# A nanobody against a STAS domain-containing protein from Taibaiella

Target, the STAS domain-containing protein: MEFKIDTKPTYTVITPETGALSANLAEEIRQKIAELTITGSHNFIVNLHNCSDMEIAAGNQLIELHQSLYNQDSSLVFTEVPECVLQTMKQQQFHLSLNLTPSMQEAVDIISMEVLERDLFKEL

Starting nanobody, numbered sequentially along its chain: EVQLVESGGGLVQAGGSLGLSCSASGLTISEAFMGWYRQAPGKQREFVARIRSEDLIIYADTVKGRFTISRDNAKNTVYLQMNSLKPEDTAVYYCSSYQPGYGFYWGQGTLVTVSS

Modelled complex:
Amino acid sequence: MEFKIDTKPTYTVITPETGALSANLAEEIRQKIAELTITGSHNFIVNLHNCSDMEIAAGNQLIELHQSLYNQDSSLVFTEVPECVLQTMKQQQFHLSLNLTPSMQEAVDIISMEVLERDLFKEL
Amino acid sequence: EVQLVESGGGLVQAGGSLGLSCSASGLTISEAFMGWYRQAPGKQREFVARIRSEDLIIYADTVKGRFTISRDNAKNTVYLQMNSLKPEDTAVYYCSSYQPGYGFYWGQGTLVTVSS
């Protein structure tokens, strides 16, 4: 799978180039994030605008990935989620376990919030 | 000046329900990320729930399905409905707010005790 990777100072944007949000794509996203984590990235925005459909198994995999990253002082946000994917996520209640945003700006806002949250909790 | 005031804490039996409120002043909650965190005795503060809009709600895994965050923008108030309470939910519950460029604000907290 081809991914567009855009690394910014405080987050990395991962954009799948095509295809359904399948269990295979969810695993490839996890593997790409693992690679980026090794090279120093901790905060990830996954832009789903090129995705066309969604398998239910993929949603569970992404939730597990989200929980894993959160427990490692890292952030995962999904943005520009196509309406058909979003409706599937809502029907399965996946949206209550993931950071989903309509826009890149709100995704960046969530990253900034979670970074500050982690810093504040270190001082408590 | 931003102020967040929690209320509704108290003693409740395991399996029971309790509703918390957070009144905000000095900010418009519809323009902020509003949330609930909790801190049990001797433990680190942990995330419970966050709301930005009806479509931007997230829960901690440990409370999903039992707790519901909501808001009333006209009253500038955020709520946390807690059902099926367990002794492990015993904690001080804090309301929080975040707006880009303004940082986090915290309330004083309200104590919830769940007896077995």
């Amino acid at each position: 799978m081809e991914f567009k990777i855009d690394t910014k100072p405080t987050y990395t944007v991962i954009t799948p180039e095509t295809g359904a949000l399948s269990a295979n794509l969810a695993e490839e996203i996890r593997q790409k994030i693992a690679e980026l984590t090794i090279t120093g990235s901790h905060n990830f925005i996954v832009n789903l605008h090129n995705c066309s459909d969604m398998e239910i198994a993929a949603g569970n995999q992404l939730i597990e990935l989200h929980q894993s990253l959160y427990n490692q002082d890292s952030s995962l946000v999904f943005t520009e989620v196509p309406e058909c994917v979003l409706q599937t996520m809502k029907q399965q209640q996946f949206h209550l376990s993931l950071n989903l945003t309509p826009s890149m700006q709100e995704a960046v806002d969530i990253i900034s919030m979670e970074v500050l949250e982690r810093d504040l909790f270190k001082e408590l | 000046e931003v102020q967040l005031v929690e209320s509704g804490g108290g003693l409740v039996q395991a399996g029971g329900s309790l509703g918390l409120s957070c009144s905000a002043s000095g900010l418009t909650i519809s323009e902020a990320f509003m949330g609930w965190y909790r801190q049990a005795p001797g433990k680190q503060r942990e995330f419970v729930a966050r709301i930005r809009s009806e479509d931007l709600i997230i829960y901690a895994d440990t409370v999903k399905g039992r707790f519901t965050i909501s808001r009333d923008n006209a009253k500038n108030t955020v709520y946390l409905q807690m059902n099926s309470l367990k002794p492990e939910d015993t904690a001080v519950y804090y309301c929080s707010s975040y707006q880009p460029g303004y940082g986090f604000y915290w309330g004083q907290g309200t104590l919830v005790t769940v007896s077995s």

Every structure here, and every gain or loss in binding, is a computational estimate and has not been measured.

## The CDR contacts

Round 1. What happens when the nanobody takes Leu56→Glu in CDR2 and Phe104→His in CDR3?

Result: The pair is predicted to impair binding greatly. In the starting design, our incumbent, Leu56 rests against the target's Thr101 and Pro102, while Phe104 covers a helical patch of target residues Met113, Leu116, Glu117 and Leu120. The variant cannot be placed reliably, so its contacts are unknown, but both changes give up hydrophobic surface that may help hold the complex together.

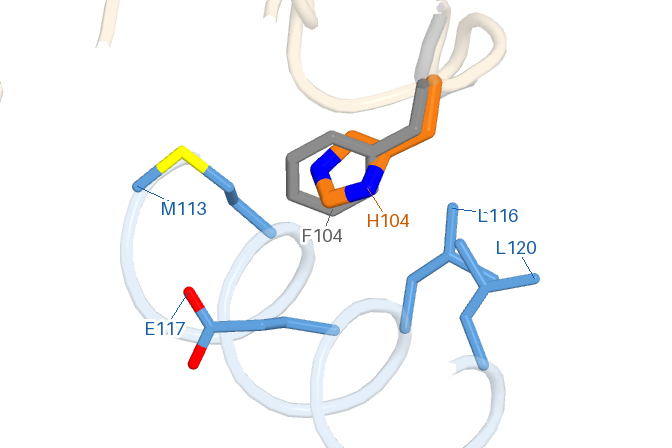
Phe104→His overlaid on the incumbent's pose, with the old side chain gray, the new one orange, and target Met113, Leu116, Glu117 and Leu120 blue. Each close-up shows one of several predicted models, with close polar atoms joined by dashes; the description keeps to bonds found in a majority of the models.

Round 2. How does the binder fare with Tyr59→Arg and Phe104→Thr?

Result: The calculation strongly disfavors it. Tyr59 lies against target Leu96, and their backbones share a hydrogen bond. No dependable pose emerges for the variant. Threonine is probably too short to cover the patch under Phe104, although the new arginine could also be responsible.

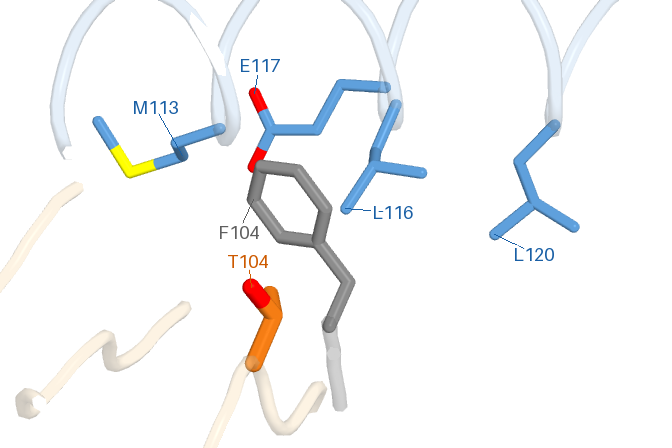
Phe104→Thr beside target Met113, Leu116, Glu117 and Leu120.

Round 3. What if two binder rings become aliphatic, through Phe33→Leu in CDR1 and Tyr59→Ile?

Result: This is predicted to impair binding. Phe33 touches target Asp109, Ile110 and Met113, whereas leucine no longer reaches Asp109. Ile59 keeps the backbone hydrogen bond to target Leu96, which needs no particular side chain, but loses the packing against it. New contacts from binder Asp55 to target Lys90 and binder Leu56 to target Leu100 apparently do not compensate.

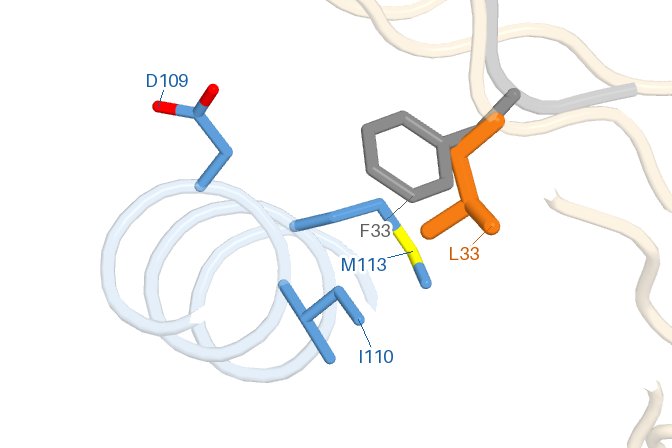
Phe33→Leu with target Asp109, Ile110 and Met113.

Round 4. And if Phe33→Leu comes with Arg50→Asn in CDR2?

Result: The pair is disfavored by the calculation. Arg50 hydrogen-bonds to target Asn99, leans on Met113 and forms a salt bridge with Glu114. Asparagine has neither that reach nor that charge, which may matter alongside the loss of the Phe33 ring, but the variant's position is too uncertain to tell.

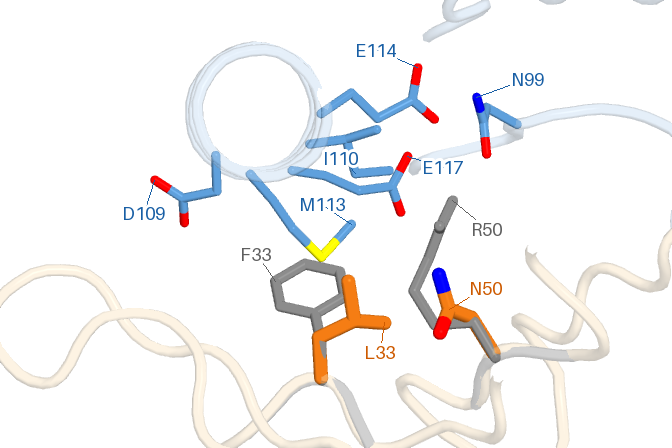
Arg50→Asn and Phe33→Leu overlaid on the incumbent's pose, near target Asn99, Asp109, Ile110, Met113 and Glu114.

Round 5. What do Tyr59→Phe and Pro100→Ile do to the binder?

Result: They are predicted to impair binding severely, and no clear pose is found. The first change removes only a hydroxyl from the ring beside target Leu96. The second replaces a proline that touches target Asp109 and may stiffen CDR3. A looser loop is one possible explanation, but the two effects cannot be separated.

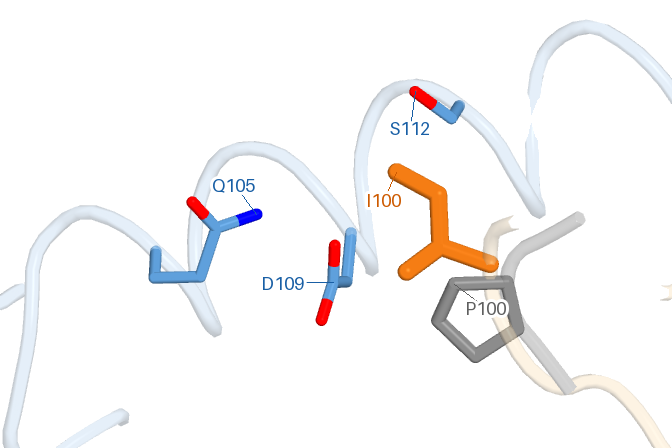
Pro100→Ile near target Gln105, Asp109 and Ser112.

Round 6. Suppose one binder side chain grows and another shrinks: what follows from Ile57→Trp with Tyr98→Thr?

Result: The variant is strongly disfavored by the calculation. In the incumbent, Ile57 meets target Leu96, and Tyr98 of CDR3 meets target Met113. Tryptophan might crowd the first site and threonine leave a gap at the second, though there is no trustworthy pose to confirm either.

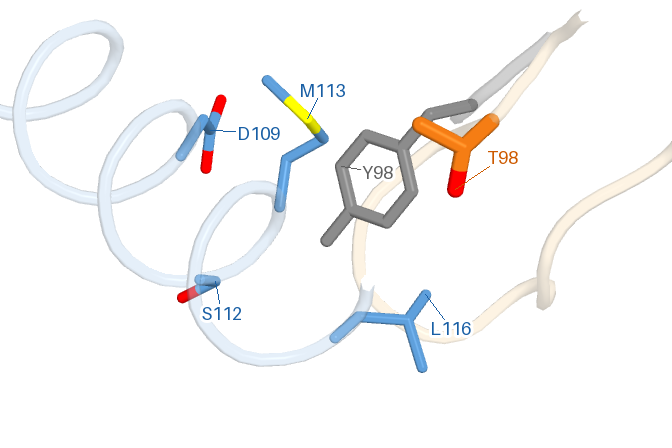
Tyr98→Thr with target Asp109, Ser112, Met113 and Leu116.

Round 7. Where do Tyr59→Trp and Phe104→Ile take the design?

Result: They are predicted to impair binding greatly, leaving its placement unresolved. Both new side chains are hydrophobic, so that property alone seems insufficient. Shape may matter, whether for the larger ring beside target Leu96 or for the branched chain replacing a flat ring on the helix.

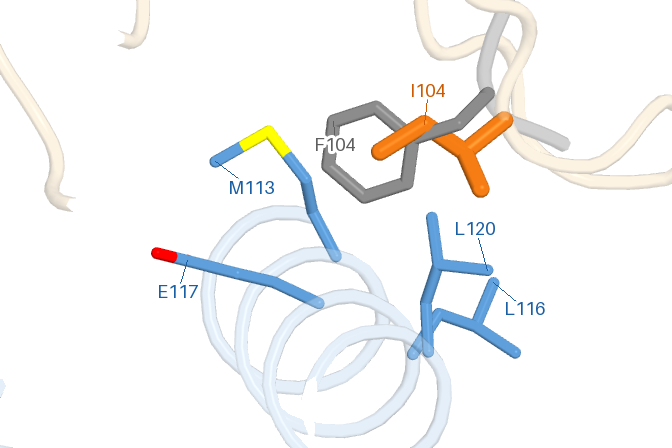
Phe104→Ile facing target Met113, Leu116, Glu117 and Leu120.

Round 8. What about Arg50→Tyr together with Phe104→Met?

Result: The calculation disfavors this heavily. Both original binder residues touch target Met113, and the new contacts cannot be assigned. Tyrosine cannot reproduce the salt bridge to target Glu114, and flexible methionine may cover the helix less well than a ring.

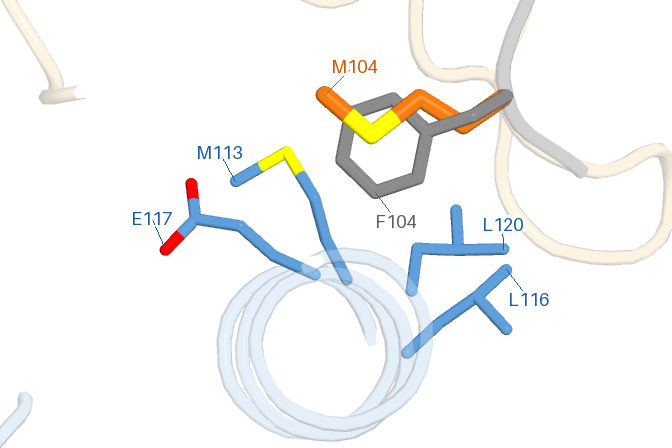
Phe104→Met overlaid on the incumbent's pose, with target Met113, Leu116, Glu117 and Leu120.

Round 9. How does Arg50→Tyr behave when its partner is Leu56→Met?

Result: The pair is predicted to impair binding, though less drastically than the previous one. Again the pose is uncertain. Arginine's polar contacts and leucine's fit against target Thr101 and Pro102 are both at stake. Keeping Phe104 may account for the milder loss, but position 56 differs too.

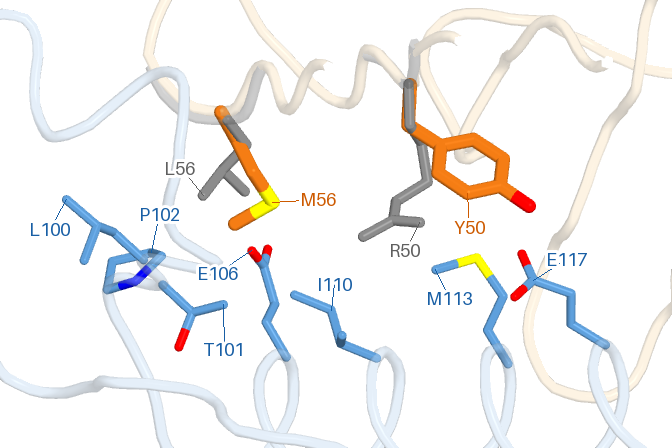
Arg50→Tyr and Leu56→Met overlaid on the incumbent's pose, among target Leu100, Thr101, Pro102, Ile110 and Met113.

## CDR3 and the target's helical face

Round 10. Binder Tyr102 has no steady contact with the target, so what does Tyr102→Glu do?

Result: It is predicted to improve binding greatly, and the variant becomes the incumbent. Glu102 makes no steady contact either. The gains appear in CDR2: binder Arg52 forms a salt bridge with target Glu106, Asp55 settles against target Lys90, and Leu56 reaches target Leu100. This lone change earns the credit, but its own contacts do not explain why. It may act indirectly, through loop conformation or overall charge.

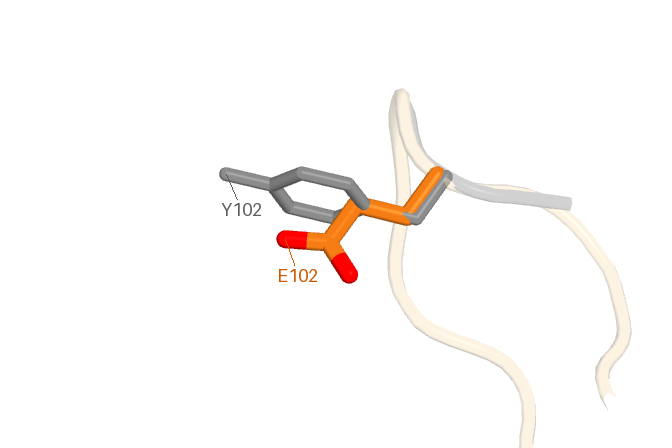
Tyr102→Glu, with no target residue close enough to be drawn.

Round 11. With Glu102 in place, what comes of Arg52→Lys and Phe104→Tyr?

Result: The pair is favored by the calculation, and both changes enter the incumbent. Lys52 preserves the salt bridge to target Glu106. Tyr104 retains phenylalanine's contacts and adds a hydrogen bond to target Glu117. Binder Tyr98 also gains target Leu116, while the packing that Asp55 and Leu56 just acquired disappears. A ring with a polar tip plausibly suits this hydrophobic patch containing a carboxylate, although neither change is tested alone.

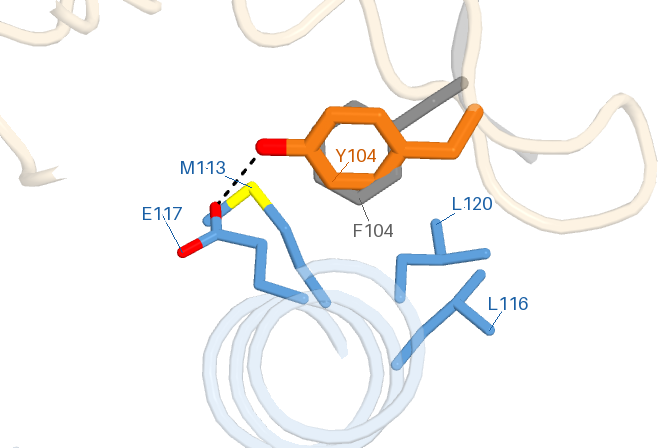
Phe104→Tyr against target Met113, Leu116, Glu117 and Leu120.

## Around the target's Met113

Round 12. What is the effect of Phe33→Pro by itself?

Result: It is predicted to impair binding greatly, with no reliable pose remaining. Proline probably cannot span target Asp109, Ile110 and Met113 as the phenyl ring does, and it also constrains the CDR1 backbone. Whichever mechanism dominates, this loss belongs to position 33.

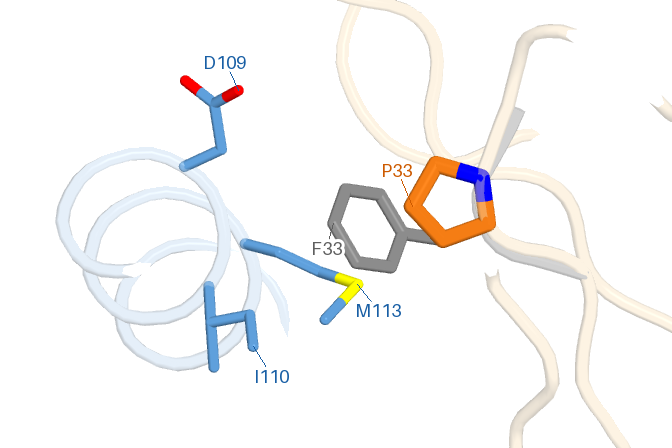
Phe33→Pro overlaid on the incumbent's pose, beside target Asp109, Ile110 and Met113.

Round 13. How do two isoleucines fare, Phe33→Ile and Arg50→Ile?

Result: They are strongly disfavored by the calculation. Both original residues touch target Met113, and in this incumbent Arg50 pairs with target Glu114 and Glu117 while hydrogen-bonding to Asn99. The variant's contacts are undetermined, but isoleucine offers neither a broad ring nor a polar group to replace them.

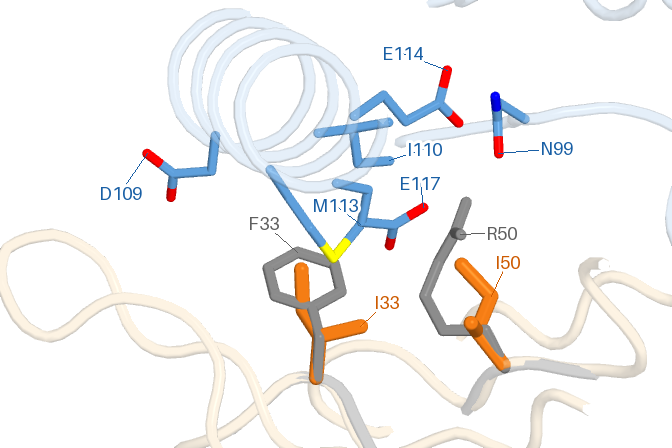
Arg50→Ile and Phe33→Ile overlaid on the incumbent's pose, with target Asn99, Ile110, Met113, Glu114 and Glu117.

Round 14. What should we expect from Asp55→Trp with Tyr98→Leu?

Result: Together they are predicted to impair binding sharply, and the complex has no well-defined arrangement. Tryptophan removes the charge that pairs with target Lys90, while leucine replaces the ring lying against target Met113 and Leu116. Either loss could contribute.

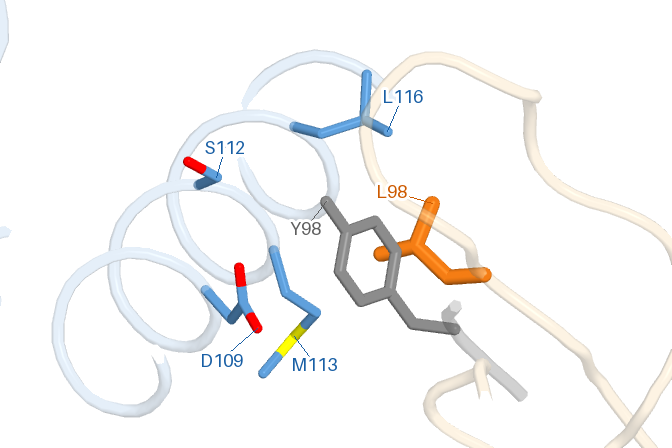
Tyr98→Leu near target Asp109, Ser112, Met113 and Leu116.

## CDR2 and the target's loop

Round 15. What happens if Lys52→Arg restores the original residue while Leu56→Ser shortens another?

Result: This is predicted to improve binding, giving a new incumbent. Arg52 keeps the salt bridge to target Glu106. Ser56 trades leucine's contacts with target Thr101 and Pro102 for a hydrogen bond to the backbone of target Leu100, and binder Tyr98 loses touch with target Leu116. A small hydroxyl side chain may suit the loop's available backbone, though arginine could share the credit.

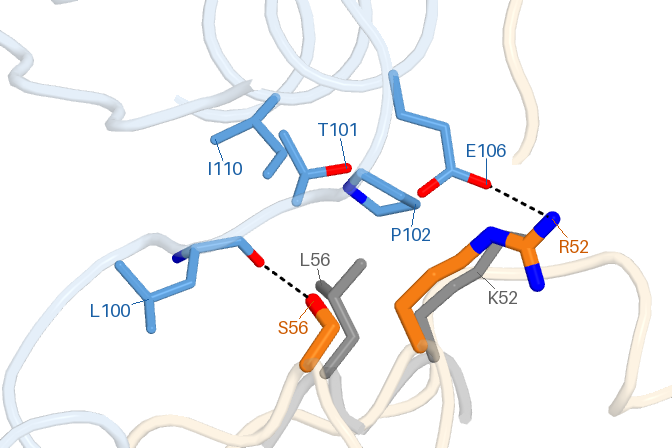
Leu56→Ser and Lys52→Arg with target Leu100, Thr101, Pro102 and Glu106.

Round 16. How does this incumbent respond to Arg50→Tyr and Tyr59→Leu?

Result: The calculation strongly disfavors the pair. Here Arg50 shows no salt bridge but still bonds to target Asn99 and touches Met113, while Tyr59 holds target Leu96. The variant cannot be positioned with confidence, so disruption of those contacts remains an inference.

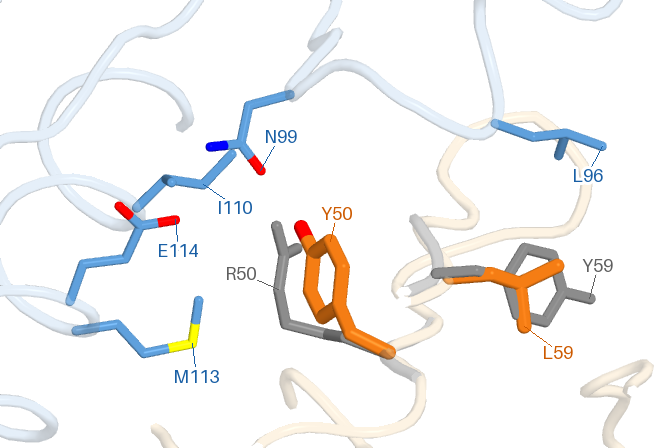
Arg50→Tyr and Tyr59→Leu overlaid on the incumbent's pose, near target Leu96, Asn99, Met113 and Glu114.

## The whole interface

The best design is the incumbent from round 15. It carries Leu56→Ser, Tyr102→Glu and Phe104→Tyr, has a confidently modelled interface, and is strongly favored over the start by the calculation.

Final sequence: EVQLVESGGGLVQAGGSLGLSCSASGLTISEAFMGWYRQAPGKQREFVARIRSEDSIIYADTVKGRFTISRDNAKNTVYLQMNSLKPEDTAVYYCSSYQPGEGYYWGQGTLVTVSS

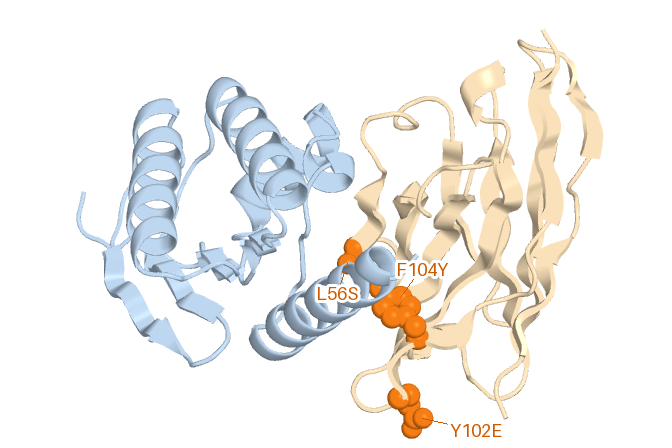
The final complex, with the target pale blue, the binder pale orange and the side chains that differ from the start as orange spheres.

What does this target want from a binder? Along its helical face, the predictions favor aromatic coverage: binder Phe33, Tyr98 and Tyr104 surround target Met113, and Pro100 meets target Asp109. Tyrosine at 104 also supplies a hydrogen bond to target Glu117. The nanobody's framework residues Tyr37, Arg45 and Trp106 extend the interface to target Phe121, although they are never varied.

In CDR2, the predictions favor matched polar groups: Arg50 for target Asn99, a positive residue at 52 for target Glu106, Asp55 for target Lys90, and a small hydrogen-bonding residue at 56 for the backbone of target Leu100. Binder Ile57 and Tyr59 cover target Leu96. Away from direct contact, glutamate is strongly preferred to tyrosine at binder position 102.

The predictions argue against removing the rings at binder positions 33, 98 and 104, or replacing Arg50 or Tyr59. Only Phe33→Pro is disfavored in isolation, so the other warnings rest on paired changes and are less certain for any one position.